The target was a PemK/MazF family toxin from a type II toxin-antitoxin system of Alphaproteobacteria. Its binding site spanned several strands and the neighboring helices and loops.

Target sequence: MTLEPKVGWLLNYSYLWADDHRRGDEEGIKNRPCALVTATRREGDRIVAIVVPVTHSPPADPTTAIEIPAVTKARLGLDAQRSWIICNEANVFAWPGPDLRAAAGRTPPSVWFGPLPPKLATAARQKLLGFARAGRLRQVPRTE

Starting minibinder, 63 residues: QRNRIDLGRIYIRIIEFLRRIRDRVLRRLGRRDRRRIRRLFDEIFNKVFILFLILVFQREENQ

Predicted complex (target, then binder):
Amino acid sequence: MTLEPKVGWLLNYSYLWADDHRRGDEEGIKNRPCALVTATRREGDRIVAIVVPVTHSPPADPTTAIEIPAVTKARLGLDAQRSWIICNEANVFAWPGPDLRAAAGRTPPSVWFGPLPPKLATAARQKLLGFARAGRLRQVPRTE
Amino acid sequence: QRNRIDLGRIYIRIIEFLRRIRDRVLRRLGRRDRRRIRRLFDEIFNKVFILFLILVFQREENQ
């Protein structure tokens, strides 16, 4: 069974924060929803995937993040707490990689929570690109 | 069209090549210099990733 990347979807992932990685951590502390911002096309035998994390922690700098609307969270089966997509850091890995996790309560088992609205996914991608172009993007490779 | 450059493969090959160079350099250095050189390579790896990301998104915008 081949797991195909679904760009613009939220998936469950053992995300490693850039600050934790800089301190020497090699593993994420917990699983969290992450947005699959892009993946390389299937033109070769390897897919490089890029994910950004979702958190309940309000960002200190609002320009680094996009809040997920409550109606979207409800549709995706996420909790009712406010959530933000953090767009100034990312994890990068070869798809599917060992850090994908089954999302709770899915039958049959799945790593996916579901798609973000297209405009929200595009906004997250554009923010990520903007931070990259400004030299303010931190990435963590997950090569496990 | 069908001969588009495989950005993912190129990125992986560049990163693997740079890792080999880094490891060779680190083997020749004492402990204090290793930390400085490791940090320098981390900066290089991040810049390579940023370029890769920009190229991937530009390709997607032009389609």
């Amino acid at each position: 069974m081949t797991l195909e990347p679904k760009v613009g979807w939220l998936l469950n992932y053992s995300y490693l924060w850039a600050d934790d990685h800089r301190r020497g951590d090699e593993e994420g502390i917990k699983n969290r929803p992450c947005a699959l911002v892009t993946a390389t096309r299937r033109e070769g035998d390897r897919i490089v995937a890029i994910v950004v994390p979702v958190t309940h922690s309000p960002p200190a700098d609002p320009t680094t993040a996009i809040e997920i609307p409550a109606v979207t969270k409800a549709r995706l089966g996420l909790d009712a707490q406010r959530s933000w997509i953090i767009c100034n850091e990312a994890n990068v890995f070869a798809w599917p990689g060992p850090d994908l996790r089954a999302a709770a309560g899915r039958t049959p088992p799945s790593v996916w929570f579901g798609p973000l609205p297209p405009k929200l996914a595009t906004a997250a991608r554009q923010k990520l690109l903007g931070f990259a172009r400004a030299g303010r993007l931190r990435q963590v490779p997950r090569t496990e | 069209q069908r001969n588009r450059i495989d950005l993912g493969r190129i990125y992986i090959r560049i990163i693997e090549f740079l890792r080999r160079i880094r490891d060779r350099v680190l083997r020749r250095l004492g402990r204090r210099d290793r930390r400085r050189i490791r940090r320098l390579f981390d900066e290089i790896f991040n810049k390579v990733f940023i370029l890769f990301l920009i190229l991937v998104f530009q390709r997607e915008e032009n389609q």

The binder initially made most of its contacts through helix 2, with a few from helix 1 and a loop. All structures and binding effects described here were inferred by computation, and none was measured.

## Mutant 1: I54->M

Binder I54, in helix 2, rested against target R133. In the I54->M variant, the binder's predicted hold on the target was essentially unchanged. Methionine met the same arginine, apparently an equivalent nonpolar contact. The starting design remained the current lead.

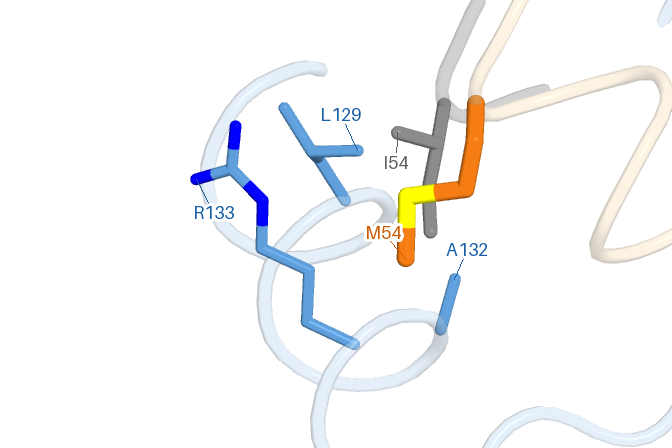
I54->M beside target L129, A132 and R133, with the old side chain gray, the new one orange and target residues blue. Throughout, dashed lines are the polar contacts of just the one model drawn; the discussion ignores those that don't recur across predictions.

## Mutant 2: R4->S and I50->T

Binder loop residue R4 formed a salt bridge with target E43, and binder I50, in helix 2, touched target A132. The two swaps left the binder binding about as tightly in the prediction, and neither was kept. S4 had no lasting contact, T50 still met A132, and binder N46 lost its hydrogen bond to the target L137 backbone. The salt bridge seemed dispensable.

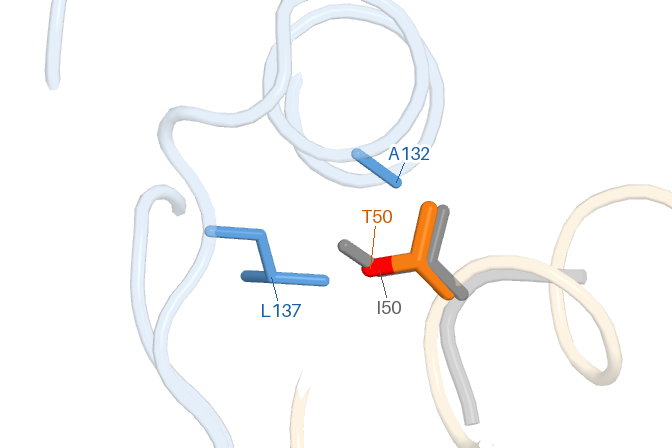
I50->T beside target A132 and L137.

## Mutant 3: I50->Q

Binder I50, against target A132, became glutamine. The verdict on this variant: it was predicted to bind better, and it became the current lead. Q50 touched target A132, G135 and L137, taking over the L137 backbone hydrogen bond from binder N46. Binder R19 also gained contact with target E144, and binder I54 with A132. Glutamine's amide probably reached backbone that the shorter threonine could not.

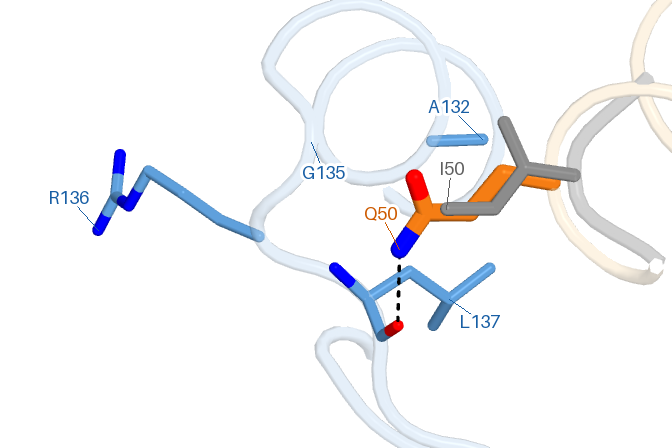
I50->Q with target A132, G135, R136 and L137.

## Mutant 4: F49->I

Binder F49, in helix 2, sat among target I50, V92, L137 and Q139. F49->I on the target: a large predicted impairment, so the swap was dropped. The mutant could not be placed reliably on the target. A smaller, branched side chain probably could not fill this mostly hydrophobic pocket as the ring had.

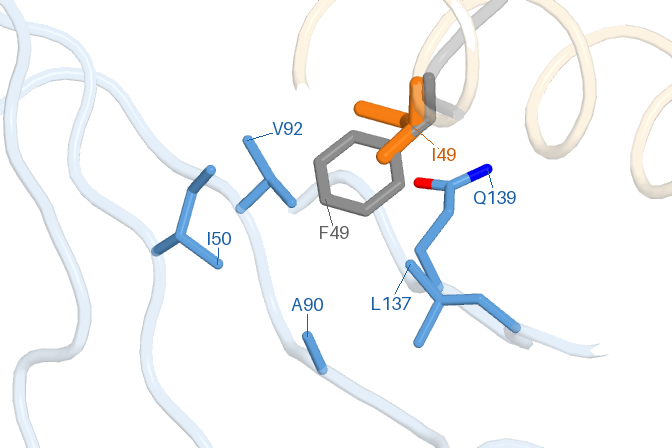
F49->I among target I50, A90, V92, L137 and Q139.

## Mutant 5: N46->D

In the current lead, N46 of helix 2 hydrogen-bonded to the target Q139 backbone. With N46->D, the binder's modelled hold was stronger, and the swap was carried forward. D46 kept that bond, touched target R138 and formed a salt bridge with target R22. Binder D42 also paired with that arginine, binder R39 no longer sat close to it, and binder F49 reached target A90. Negative charge likely suited this basic patch.

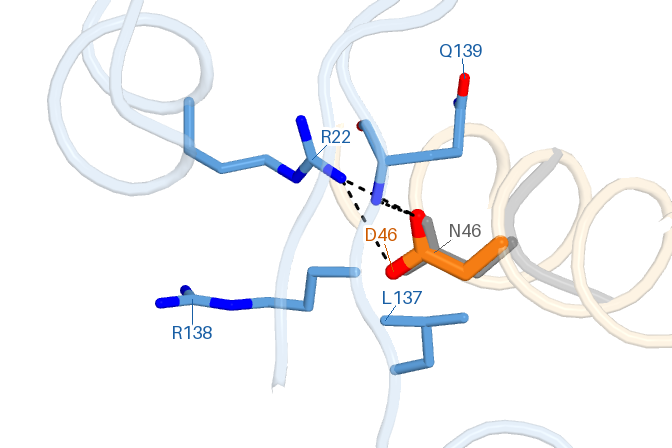
N46->D with target R22, L137, R138 and Q139.

## Mutant 6: F41->H

Binder F41, in helix 2, had no persistent target contact. F41->H was predicted to leave the binder binding less tightly, and was set aside. H41 had no steady partner either, although the binder's F45 backbone gained a hydrogen bond to target Q139. The contacts did not explain the loss; phenylalanine may have supported the binder's own fold.

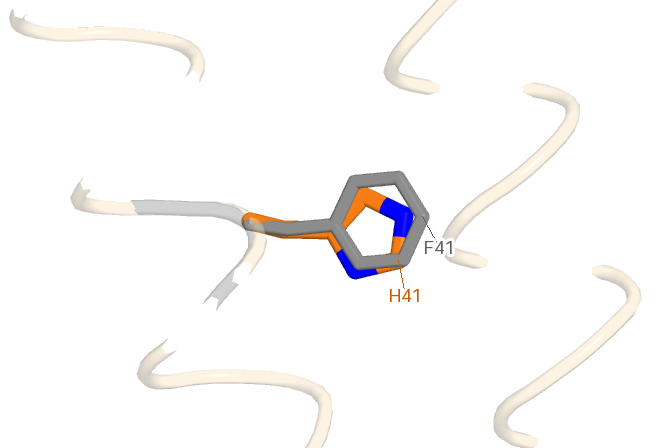
F41->H, with no target residue near enough to draw.

## Mutant 7: L7->D

Binder L7, in helix 1, also lacked a steady partner on the target. The result for L7->D: it was computed to bind worse, so leucine stayed. D7 made no lasting contact, while binder V56 gained one with target T40. The cause was unclear, though a charge in place of leucine might have unsettled the helix or its packing.

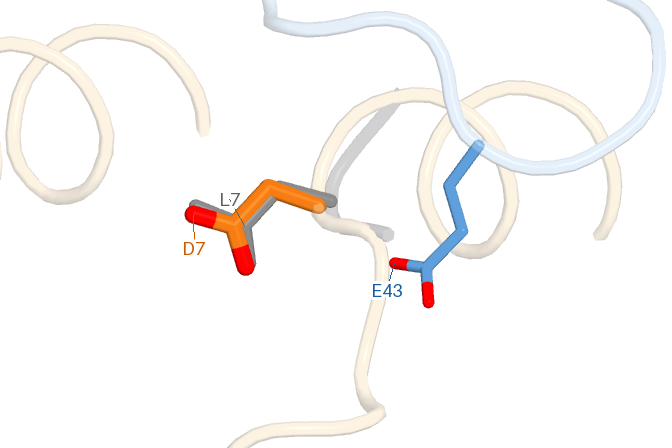
L7->D near target E43.

## Mutant 8: L7->H and F57->W

Binder L7 had no regular target contact, whereas F57, in helix 2, lay against target T38, R125 and L129. This pair on the target: a severe predicted impairment, and both were discarded. H7 found no partner. W57 kept those contacts and added target L128, but binder E60 lost its hydrogen bond to T38. The larger ring may have shifted the helix, though losing L7 could also have contributed.

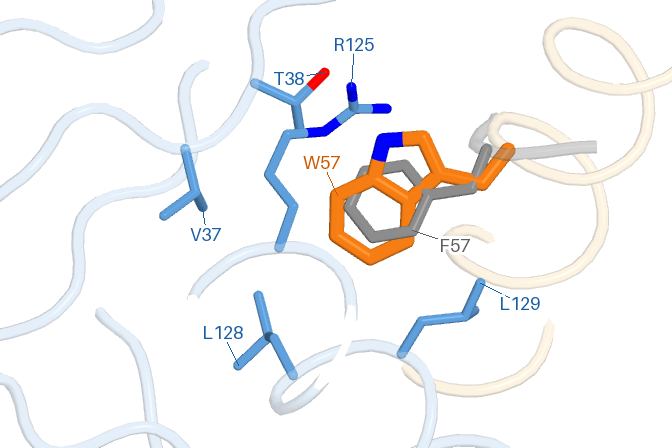
F57->W among target V37, T38, R125, L128 and L129.

## Mutant 9: R31->G

Binder R31, in helix 2, made no sustained target contact. In the R31->G variant, the expected hold was about the same, and the current lead stood. Glycine made no such contact either, consistent with a position outside the interface.

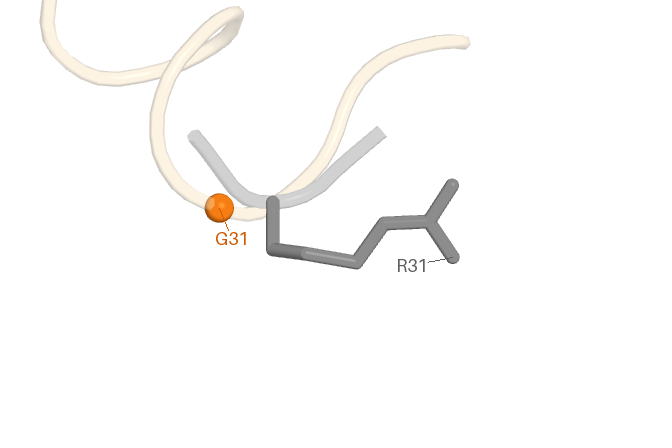
R31->G, with no target residue within drawing range.

## Mutant 10: Q50->K and L53->T

In helix 2, binder Q50 touched target A132 and G135 and hydrogen-bonded to the L137 backbone, while binder L53 leaned on target L128. Together, the swaps left the binder binding far less tightly in the prediction, and were rejected. No dependable bound arrangement emerged. Lysine may have broken the backbone bond, or threonine weakened the hydrophobic packing, but their effects could not be separated.

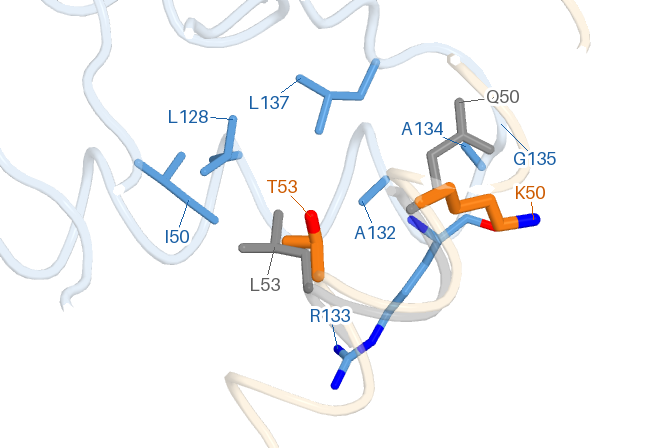
Q50->K and L53->T near target L128, A132, G135 and L137.

## Mutant 11: R4->N

Binder loop residue R4 by now only grazed target E43. The finding for R4->N: it was predicted to bind about the same, and was not retained. N4 likewise brushed E43, and binder Q63 gained a hydrogen bond to target R41. As with serine, losing this charge appeared to matter little.

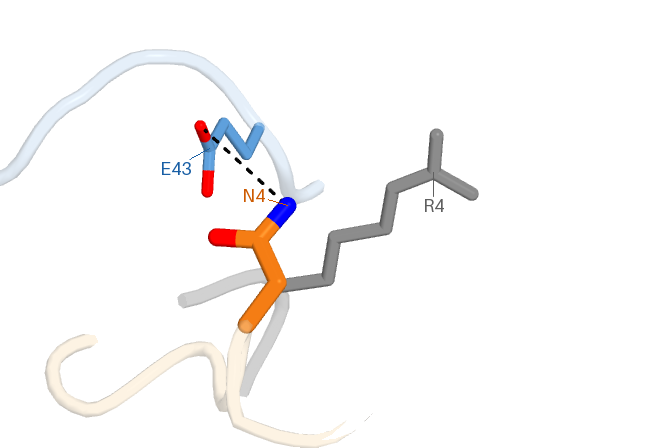
R4->N beside target E43.

## Mutant 12: G8->F and Y11->W

In helix 1, binder G8 lightly touched target T40 and V48, and binder Y11 skimmed target V92 and Q139. These swaps on the target: a large computed impairment, so neither was kept. F8 settled against V48, W11 against V92, and binder D6 against target R42. However, binder R9 lost its salt bridge to target D45, and binder I12 left target R46 and V48. Bulk from either ring or both probably displaced helix 1.

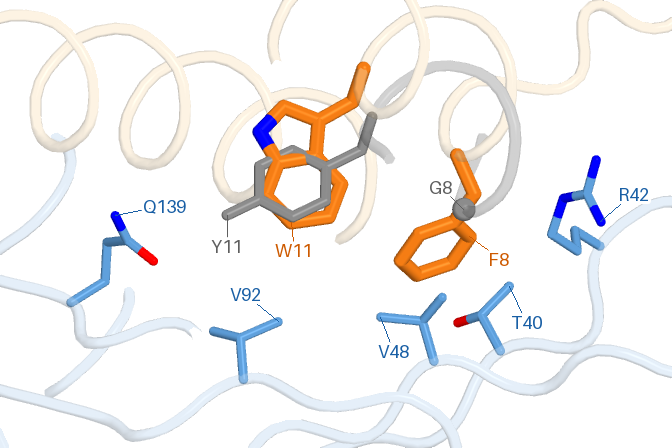
G8->F and Y11->W with target T40, R42, V48, V92 and Q139.

## Mutant 13: F52->H

Binder F52, in helix 2, covered target T40 and V48. In the F52->H variant, the predicted hold was much weaker, and phenylalanine stayed. Histidine kept only a glancing contact with V48. Its smaller, more polar ring was probably a poor match for this strand surface.

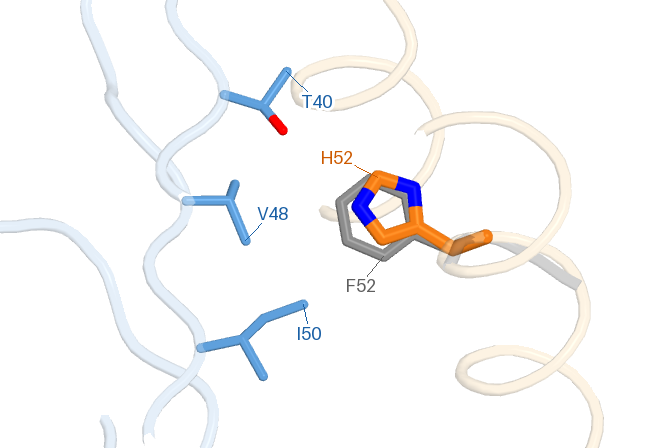
F52->H beside target T40, V48 and I50.

## Mutant 14: R9->G and D42->F

Binder R9, in helix 1, formed a salt bridge with target D45, and binder D42, in helix 2, lay against target R22 and formed another. The swaps were predicted to leave the binder binding more tightly, and both entered the current lead. G9 had no stable contact, while F42 rested on target H21 and R22. Aromatic packing against histidine and arginine may have outweighed the lost bridges, but neither swap was tested alone.

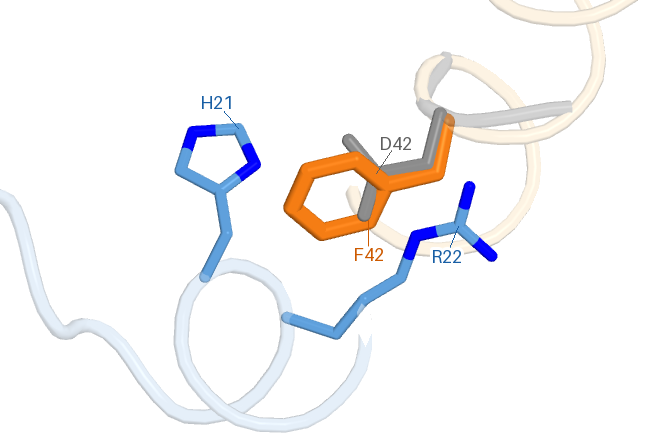
D42->F beside target H21 and R22.

## Mutant 15: I12->V

Binder I12, in helix 1, contacted target R46 and V48. The reading on I12->V: it was modelled to bind about the same, leaving the current lead in place. V12 met target R42 instead, as did binder D6, and binder V56 reached target T40. Binder Y11 lost target V92, and binder R59 its salt bridge to target E43. Gains and losses seemingly balanced.

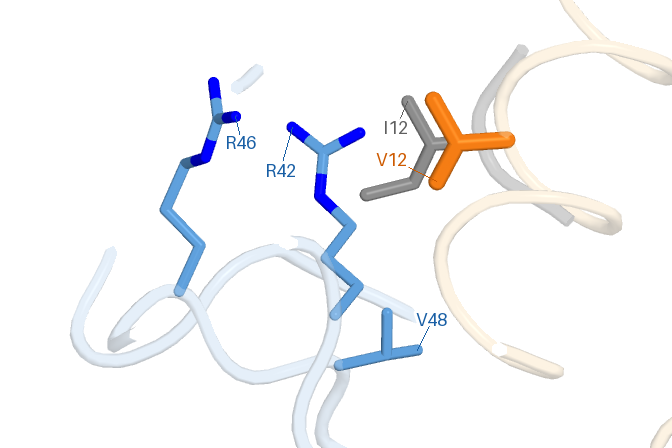
I12->V with target R42, R46 and V48.

## Mutant 16: E16->R

Binder E16, in helix 1, had no consistent target partner. E16->R on the target: a predicted wash, and it was not adopted. R16 sat near the like-charged target R42. Binder I12 moved from target R46 to R42, binder D6 gained contact with R42 and a hydrogen bond to the target E43 backbone, and binder R59 lost its bridge to E43. The new contacts may have offset the repulsion and losses.

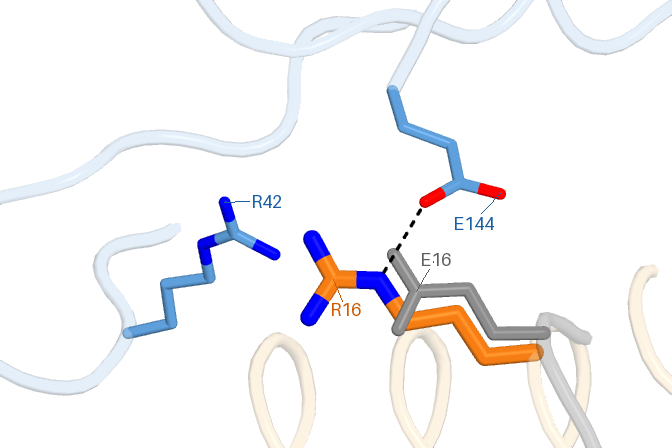
E16->R near target R42 and E144.

## The final design and the target's preferences

The best design was mutant 14, carrying I50->Q, N46->D, R9->G and D42->F. It was predicted to bind far better than the start, with a confidently modelled interface.

Final sequence: QRNRIDLGGIYIRIIEFLRRIRDRVLRRLGRRDRRRIRRLFFEIFDKVFQLFLILVFQREENQ

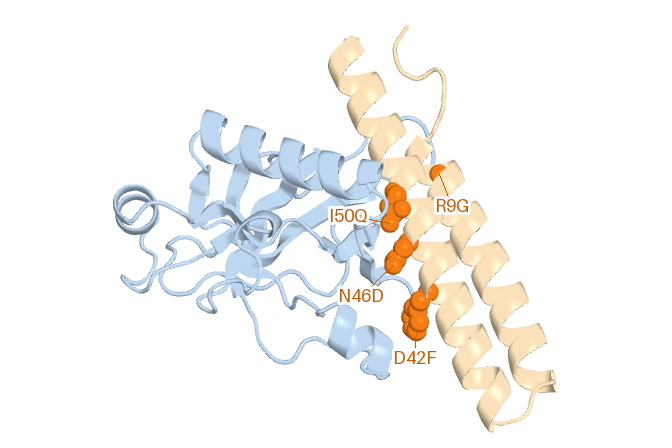
The final complex, with the target pale blue, the binder pale orange and side chains changed from the start as orange spheres.

The predictions favored a hydrophobic face on binder helix 2: F49 in the pocket of target I50, A90, V92 and L137, F52 over target T40 and V48, L53 on target L128, and F57 against target V37, T38, R125 and L129. Single swaps supported phenylalanine at 49 and 52, while the evidence at 53 and 57 came only from pairs.

Around that face, they favored glutamine at binder position 50 to reach the target L137 backbone and aspartate at 46 to pair with target R22. Phenylalanine at 42, against target H21 and R22, was favored together with glycine at 9. Binder positions 4, 12, 16, 31 and 54 tolerated the swaps tried.

The predictions argued against smaller or more polar side chains on the central hydrophobic face, against enlarging binder positions 8 and 11 together, and against polar replacements for binder L7 and F41, even though neither steadily touched the target.